A binder for this anti-sigma factor antagonist from Bacteroidota faced a mixed chemical problem. The largely helical site offered leucine, isoleucine, valine and methionine side chains to be shielded from water, close beside polar and charged groups that needed either solvent or a partner. All structures and binding effects described here were model predictions, and experiments might show otherwise.

Target sequence: MAFEIRKNDKYTLVKVNTDRLDTNNAPELKSELVVINNNGEKNIVLDLSSVTYCDSSGLRSVLVANRLCEDAIGTFILCGLQPDVENLVKISMLHTVLLITDTVEEAEELLEKKENL

Starting minibinder, 82 residues: GEEEEEEEESAYGELMEILEGLIDFLFDILRDGSEEEIEKRYKEVIKRLKKLIKKEKGSEQLEKALNYFKYLYKKYKKKKKQ

The predicted pose of the binder on its target:
Amino acid sequence: MAFEIRKNDKYTLVKVNTDRLDTNNAPELKSELVVINNNGEKNIVLDLSSVTYCDSSGLRSVLVANRLCEDAIGTFILCGLQPDVENLVKISMLHTVLLITDTVEEAEELLEKKENL
Amino acid sequence: GEEEEEEEESAYGELMEILEGLIDFLFDILRDGSEEEIEKRYKEVIKRLKKLIKKEKGSEQLEKALNYFKYLYKKYKKKKKQ
């Protein structure tokens, strides 16, 4: 399966199980994120820990995910960035608008802190 | 009331378009795209950034983004001279 989706009481985890997030699968990821959001899920954690290559289409799908959560007054967290993808996020300045953690566990901790604020 | 919603959504929408333009600019550079295409993209993004900065009364975040983008283009131009 290209995408693994697991929902719990606090957020929906979306994991990209392929080593590429590019023009071949980024439109499908965008469609899945829209469906999740339309179902009322406003907190999404996107796990890219298996992804070694990302292109402009992939980066655009990440930006869309962030916008969907922001419009729903929820939280989007990106995690598991490998070095090449992390560099692309940094040089594109997406790190200035994204919440980024190393692991899903850290993303869960961040979501708990926002809830307890 | 509704006019205020349009202005705020327009400013946020402009920011999203600017970030998309930056992504395209970076990938044009990474794939050794034509100098004409890269310069055109740079000018379009700079124009949009400056327009948004005027609209938001000199937002610090937007000014940092403008300076960073100018730095990236200057670095690209310097590399081409080598």
């Amino acid at each position: 399966m290209a995408f693994e989706i697991r929902k719990n009481d606090k957020y929906t985890l979306v994991k990209v199980n392929t080593d590429r997030l590019d023009t071949n699968n980024a439109p499908e990821l965008k469609s899945e994120l829209v469906v999740i959001n339309n179902n009322g899920e406003k907190n999404i954690v996107l796990d890219l820990s298996s992804v070694t290559y990302c292109d402009s289409s992939g980066l655009r799908s990440v930006l869309v995910a962030n916008r969907l959560c922001e419009d729903a007054i929820g939280t989007f967290i990106l995690c598991g960035l490998q070095p090449d993808v992390e560099n692309l996020v940094k040089i594109s300045m997406l790190h200035t608008v994204l919440l980024i953690t190393d692991t899903v566990e850290e993303a869960e901790e961040l979501l708990e802190k926002k809830e307890n604020l | 009331g509704e006019e205020e919603e349009e202005e705020e959504e327009s400013a946020y929408g402009e920011l999203m378009e600017i970030l998309e333009g930056l992504i395209d600019f970076l990938f044009d550079i990474l794939r050794d795209g034509s100098e004409e295409e890269i310069e055109k993209r740079y000018k379009e993004v700079i124009k949009r950034l400056k327009k948004l900065i005027k609209k938001e009364k000199g937002s610090e975040q937007l000014e940092k983004a403008l300076n960073y983008f100018k730095y990236l283009y200057k670095k690209y131009k310097k590399k081409k001279k080598q």

At the start, the binder's first helix laid Met16, Leu19, Leu22, Ile23, Leu26 and Phe27 across the site, while its Glu20 and Asp24 met the target's Arg60. Its third helix added Ala65 and Tyr68 beside the target's Met93. Each mutant was compared with the parent sequence, meaning the best design up to that point, and all replacements were in the binder.

Once methionine 16 to valine, phenylalanine 27 to histidine and glutamine 61 to glutamate were in the sequence, predicted affinity was lower. Met16 had rested on the target's Leu63, and Phe27 on its Cys54, Asp55, Ser56 and Leu88, while Gln61 only grazed its Thr96. The mutant could not be placed reliably, so lost nonpolar coverage was only a plausible cause.

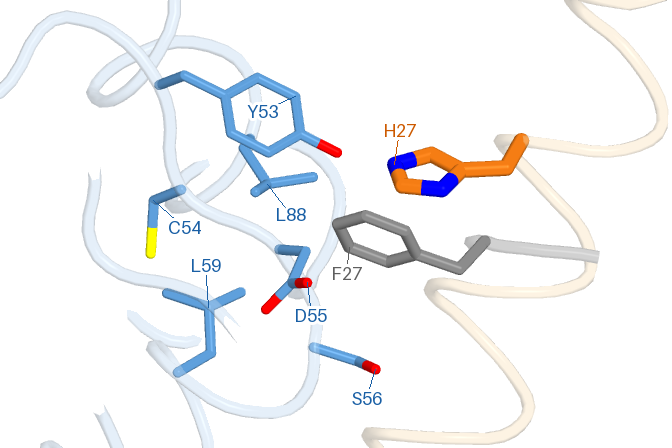
Phenylalanine 27 to histidine near target Cys54, Ser56 and Leu88, with the old side chain gray, the new one orange and target residues blue. These views use one predicted model apiece and draw its polar contacts as dashes; the text counts only contacts that most of the models share.

Tyrosine 12 to lysine with glutamate 20 to aspartate lowered the computed affinity. Tyr12 had lain against the target's Arg67, and Glu20 against its Arg60. No dependable bound arrangement emerged, and neither replacement could be singled out.

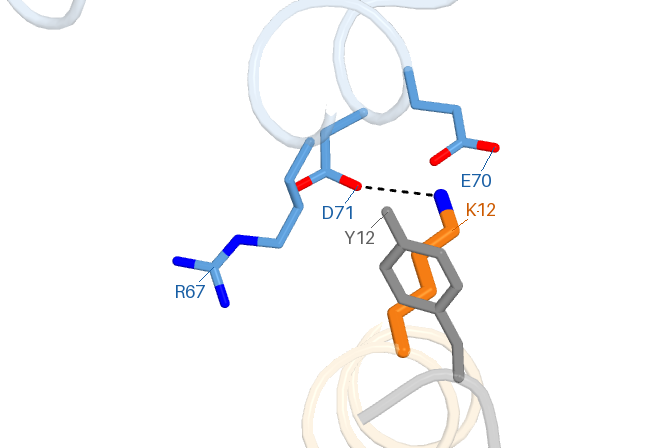
Tyrosine 12 to lysine near target Arg67, Glu70 and Asp71.

Isoleucine 23 to phenylalanine with phenylalanine 27 to asparagine seemed to hurt predicted binding. Ile23 had fitted against the target's Ser56 and Leu59, a helical turn from the binder's Phe27. The new geometry was uncertain, but crowding at one position and lost nonpolar surface at the other could both have contributed.

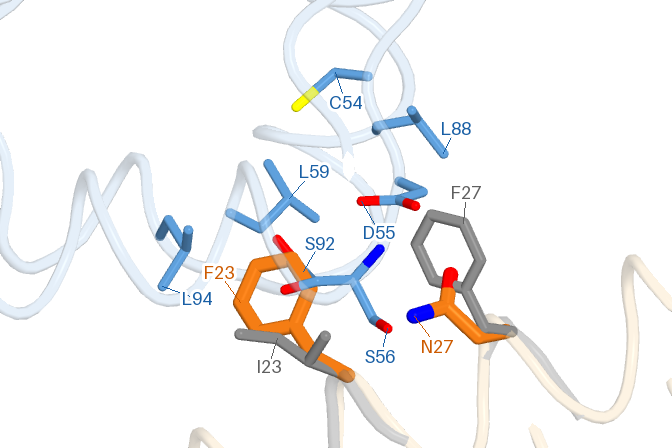
Isoleucine 23 to phenylalanine and phenylalanine 27 to asparagine, overlaid on the earlier pose near target Ser56, Leu59 and Leu88.

Under glutamine 61 to threonine and alanine 65 to isoleucine, modelled affinity moved upward. Both lay in the third helix. Thr61 brushed the target's Thr96 as glutamine had, and Ile65 kept alanine's contact with the target's Met93. A larger hydrocarbon may have covered that methionine better, although its effect was not isolated. Both replacements entered the parent sequence.

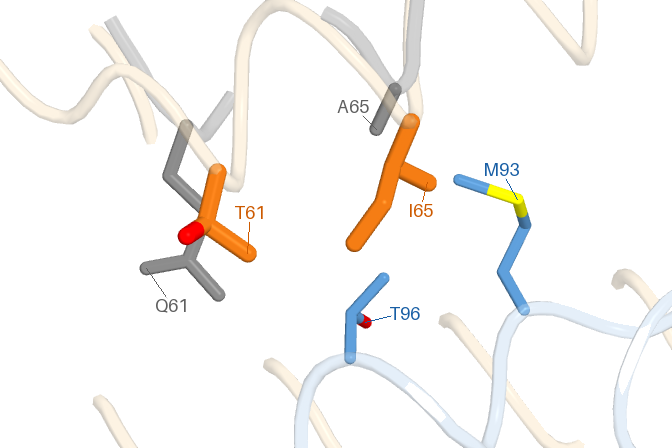
Alanine 65 to isoleucine and glutamine 61 to threonine beside target Met93 and Thr96.

With glutamate 17 to proline and glutamate 20 to aspartate in place, expected affinity was lower. Glu17 had no lasting partner, whereas Glu20 now formed a salt bridge with the target's Arg60. The mutant found no convincing position. Proline lacks the backbone amide hydrogen that a helix uses, and may have distorted the first helix.

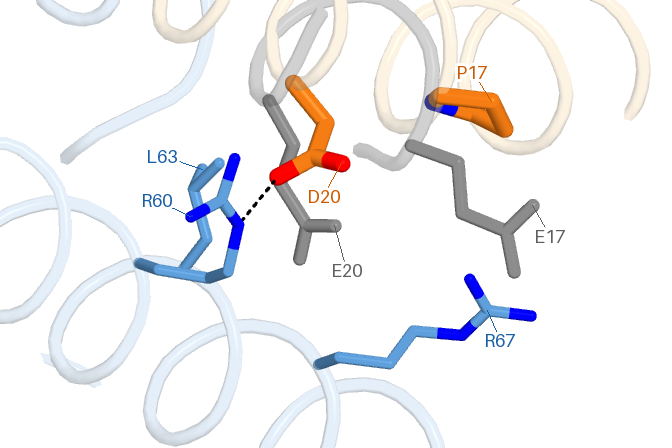
Glutamate 20 to aspartate and glutamate 17 to proline near target Arg60, Leu63 and Arg67.

The effect of leucine 19 to alanine with glutamate 20 to glutamine was to reduce predicted affinity. Leu19 had reached the target's Leu94 and Val97, and Glu20 had paired with its Arg60. The new contacts could not be trusted, but removing both hydrocarbon bulk and a complementary charge offered a reasonable explanation.

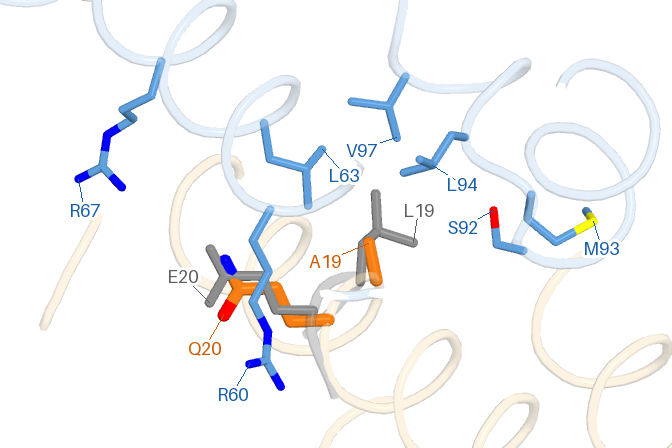
Leucine 19 to alanine and glutamate 20 to glutamine near target Arg60, Leu94 and Val97.

Glutamate 17 to tyrosine with aspartate 24 to methionine seemed not to matter for computed binding. Position 17 remained without a steady partner. Met24 exchanged a salt bridge for packing against the target's Arg60, which the binder's Ile23 now also touched. Arginine's hydrocarbon stem can accept nonpolar neighbours, perhaps offsetting the loss. The parent sequence was kept.

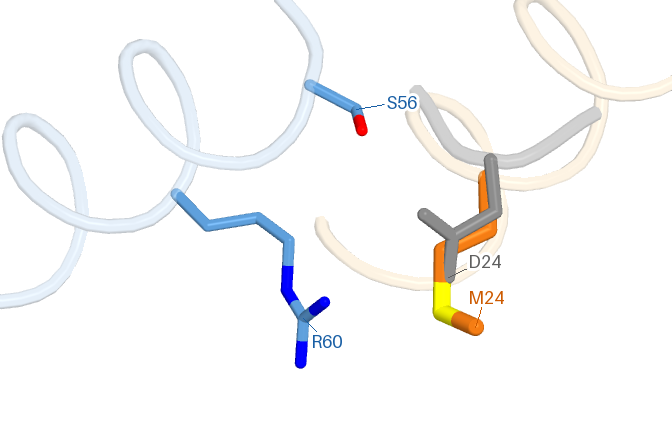
Aspartate 24 to methionine beside target Ser56 and Arg60.

Under tyrosine 12 to lysine and methionine 16 to tyrosine, predicted affinity rose. Tyr12 had hydrogen-bonded to the target's Asn66 and leaned on its Glu70, while Met16 touched its Val97. Lys12 held no stable contact, but Tyr16 lay against the target's Leu63 and Arg67 and hydrogen-bonded to both Asn66 and Glu70. The binder's Phe27 also gained the target's Leu59. A ring tipped with a hydroxyl apparently suited this partly polar patch, though the replacements were not separated. Both were carried forward.

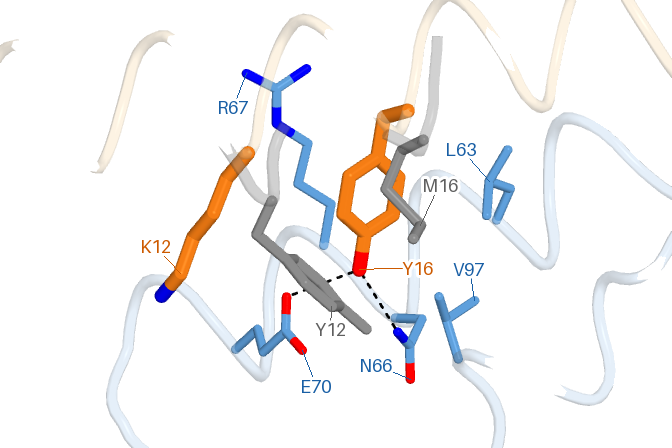
Methionine 16 to tyrosine and tyrosine 12 to lysine near target Leu63, Asn66, Arg67 and Glu70.

Once leucine 22 to methionine, tyrosine 68 to glutamine and phenylalanine 69 to alanine were introduced, modelled affinity was far higher. Met22 kept the target's Ser92 but gave up its Met93. Gln68 preserved tyrosine's hydrogen bond to the backbone of target Ile91 and its contact with Met93, while packing against Ile91 passed to the binder's Leu72. Position 69 had no regular partner before or after. These modest shifts did not explain so large a gain. All three replacements joined the parent sequence.

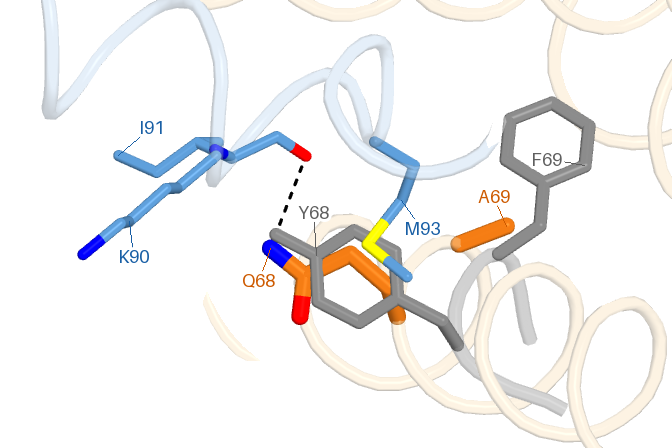
Tyrosine 68 to glutamine and phenylalanine 69 to alanine near target Lys90, Ile91 and Met93.

Leucine 19 to glutamine with phenylalanine 27 to valine sharply lowered predicted affinity. Leu19 had nestled among the target's Leu63, Met93, Leu94 and Val97, of which Gln19 retained only the leucines. Phe27 had spanned the target's Asp55, Ser56, Leu59 and Leu88, whereas Val27 reached only Ser56. An amide in oily surroundings and a shortened side chain probably shared the cost, despite a new contact between binder Ile23 and target Arg60.

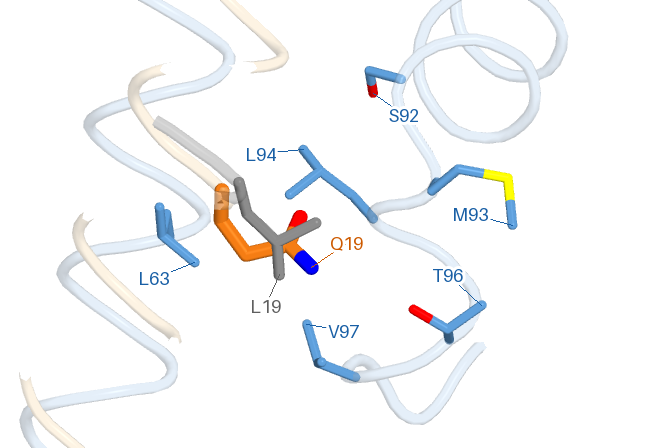
Leucine 19 to glutamine among target Leu63, Met93, Leu94 and Val97.

Glutamate 8 to alanine, glycine 13 to arginine and leucine 72 to serine appeared to make little difference to modelled binding, and were not retained. Position 8 had no settled contact, and position 13 still skimmed the target's Arg67. Ser72 largely withdrew from the target's Ile91, against which binder Gln68 now packed instead of hydrogen-bonding. Binder Leu26 shifted from target Ser92 to Leu88. The contact made by Leu72 thus looked dispensable.

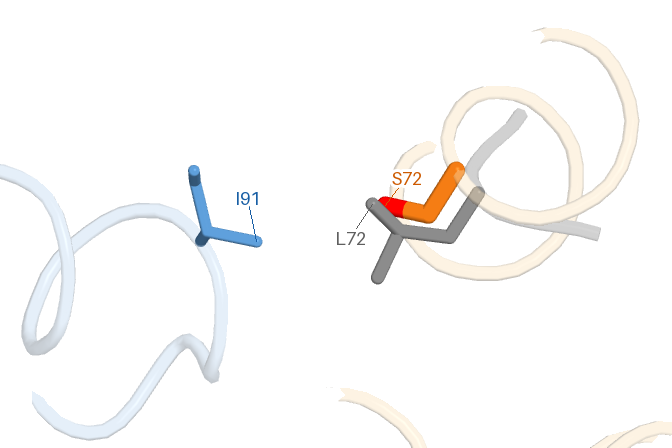
Leucine 72 to serine beside target Ile91.

Under glutamate 20 to aspartate and phenylalanine 27 to methionine, computed affinity scarcely moved, and the parent sequence stood. Asp20 maintained both packing and the salt bridge with the target's Arg60. Met27 kept the target's Asp55 and Ser56 but lost its Leu59 and Leu88, suggesting that a long nonpolar side chain could serve here without a ring.

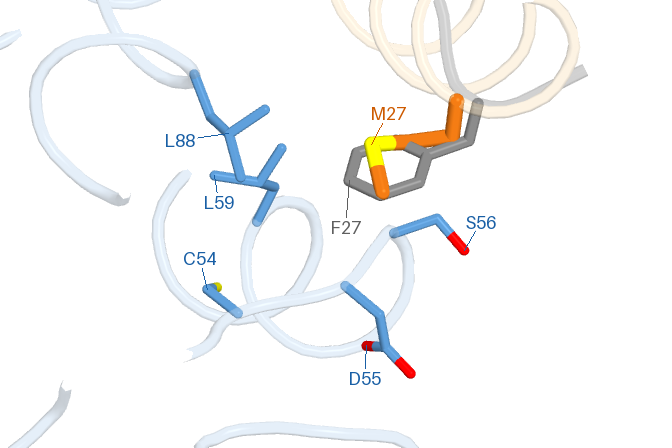
Phenylalanine 27 to methionine near target Asp55, Ser56, Leu59 and Leu88.

Once glutamate 17 to glycine, aspartate 28 to alanine and leucine 72 to glutamate were present, expected affinity was essentially unchanged. Positions 17 and 28 engaged nothing steadily in either form. Glu72 hardly reached the target's Ile91, and binder Gln68 again traded its hydrogen bond there for packing, possibly in compensation. None was adopted.

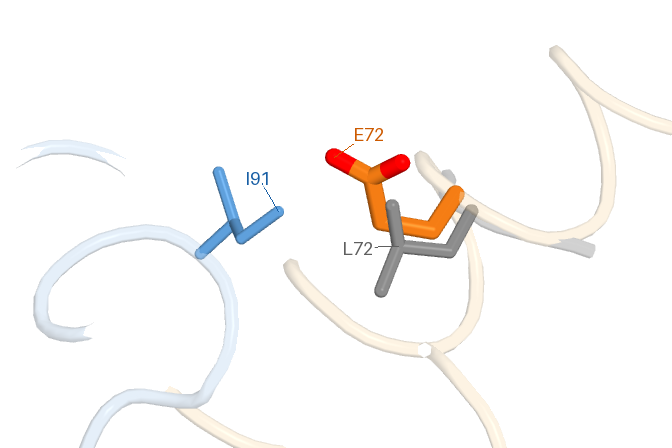
Leucine 72 to glutamate beside target Ile91.

Glutamate 4 to alanine with leucine 26 to isoleucine kept predicted affinity about level, and was set aside. Position 4 lay outside the steady interface. Ile26 covered the target's Ile91 and Ser92 as leucine had, consistent with their similar size and chemistry, while binder Gln68 took over from Leu72 in packing against Ile91.

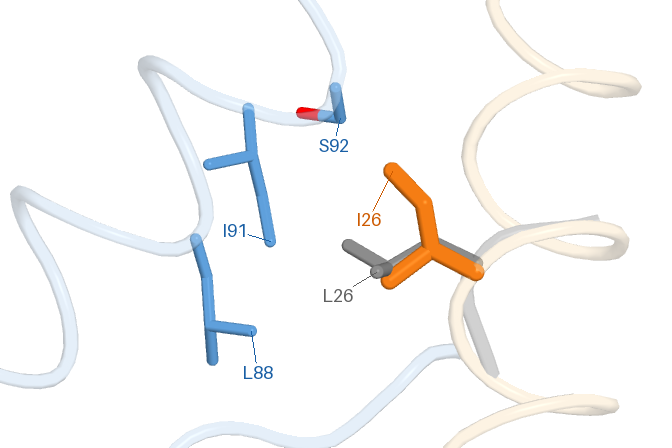
Leucine 26 to isoleucine near target Leu88, Ile91 and Ser92.

Leucine 26 to glutamate, lysine 64 to serine and glutamine 68 to valine seemed to weaken computed binding. Glu26 touched the target's Leu88 and Ile91 and hydrogen-bonded to its Ser92, which may not have repaid the cost of stripping water from a carboxylate. Val68 kept the target's Met93 but lost the backbone hydrogen bond to Ile91, and position 64 stayed marginal. Binder Glu9 also approached the like-charged target Asp71, so several causes were possible.

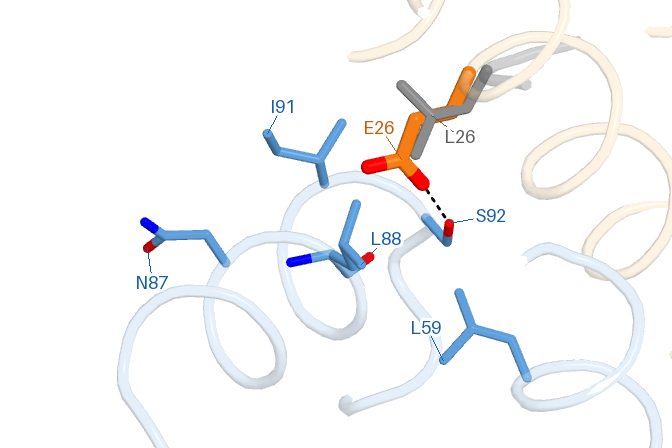
Leucine 26 to glutamate near target Leu88, Ile91 and Ser92.

Under glutamate 20 to aspartate and glutamate 60 to lysine, modelled affinity held roughly steady. The shorter acid again paired with the target's Arg60, while the binder's position 60 had no persistent contact with either charge. Either acid evidently served at position 20 in this background, and the parent sequence remained.

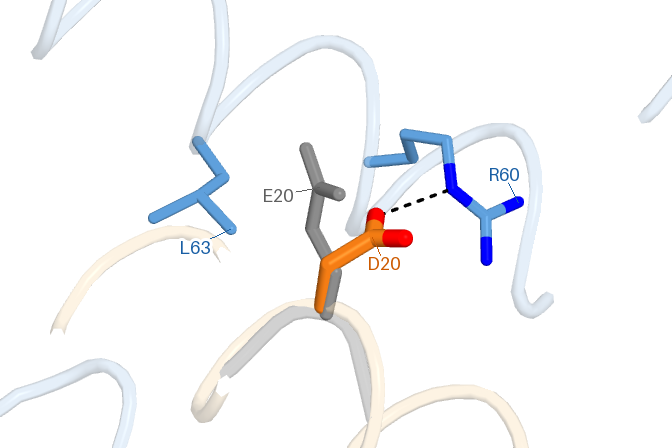
Glutamate 20 to aspartate beside target Arg60 and Leu63.

With aspartate 24 to glycine, leucine 26 to isoleucine and lysine 64 to alanine in the sequence, predicted affinity was about the same. Ile26 preserved leucine's contacts, Ala64 merely grazed the target's Met93, and Gly24 surrendered the salt bridge to its Arg60. That bridge seemed expendable, perhaps because binder Glu20 remained available. The mutant was not taken forward.

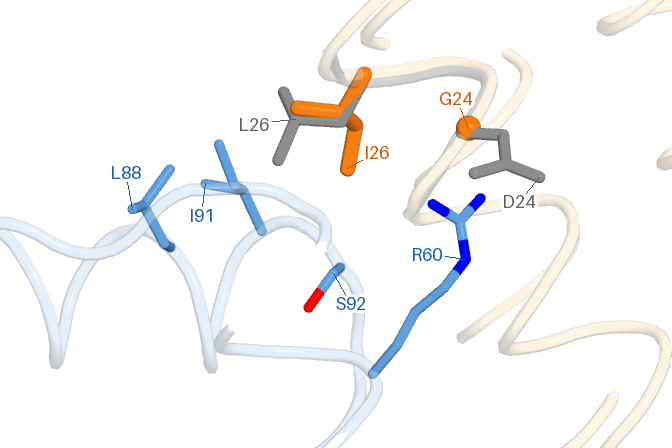
Leucine 26 to isoleucine and aspartate 24 to glycine near target Arg60, Ile91 and Ser92.

Methionine 22 to glutamine with leucine 26 to lysine greatly reduced expected affinity. Packing against the target's Ser92 and Ile91 gave way to hydrogen bonds with their backbones, from Gln22 and Lys26 respectively, and binder Asp28 gained one with target Ser56. Such groups already bond well with water, so the new bonds probably returned too little for the nonpolar contact lost.

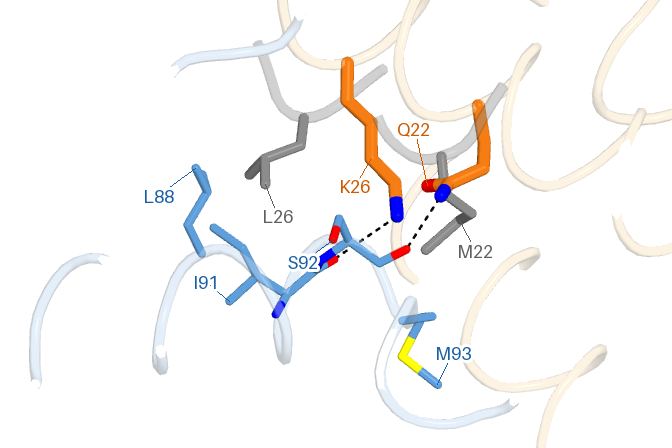
Leucine 26 to lysine and methionine 22 to glutamine near target Ile91, Ser92 and Met93.

Leucine 19 to methionine with isoleucine 23 to valine seemed neutral for predicted binding, leaving the parent sequence in place. Met19 held the target's Leu63, Met93 and Leu94 but not its Val97, and Val23 kept its Ser56, Leu59 and Leu94. Although binder Met22 slipped from target Ser92, conserving nonpolar character apparently sufficed.

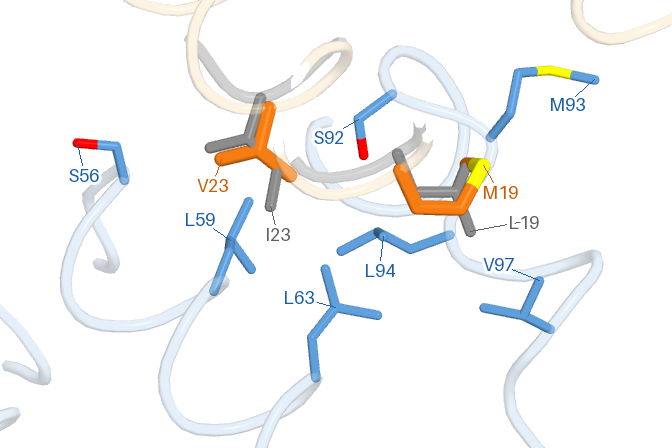
Leucine 19 to methionine and isoleucine 23 to valine near target Leu59, Leu63 and Leu94.

The best design was the ninth mutant, which had accumulated Lys12, Tyr16, Met22, Thr61, Ile65, Gln68 and Ala69. It was predicted to bind far better than the starting design, with a confidently modelled interface.

Final sequence: GEEEEEEEESAKGELYEILEGMIDFLFDILRDGSEEEIEKRYKEVIKRLKKLIKKEKGSETLEKILNQAKYLYKKYKKKKKQ

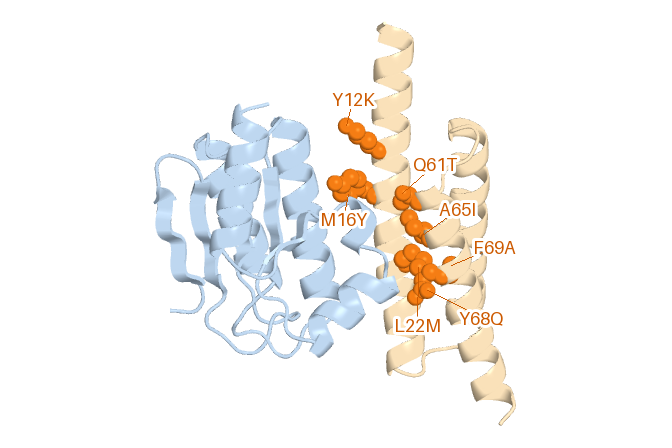
The whole final complex, with the target pale blue, the binder pale orange and side chains that differ from the start as orange spheres.

For this target, the predictions favored a nonpolar stripe at binder positions 19, 22, 23, 26 and 27, covering the target's Leu59, Leu63, Leu88 and the stretch from Ile91 to Val97. Methionine at 19 or 27, valine at 23 and isoleucine at 26 were tolerated. Around the stripe, they favored tyrosine at 16 facing the target's Asn66 and Glu70, and an acid at 20 facing its Arg60. Glutamate was the safer acid, since aspartate was tolerated only in the later mutants. On the third helix, Thr61 with Ile65 suited the target's Thr96 and Met93, and Gln68 with Ala69 was favored in company with Met22. Positions 24 and 72 were permissive.

Because replacements came in groups, the warnings also applied to combinations. The predictions disfavored those that put proline in the first helix, alanine at 19, a bulky ring at 23, or a small or polar residue at 27. Above all, they disfavored those that placed polar or charged side chains at 19, 22 or 26, even when new hydrogen bonds formed.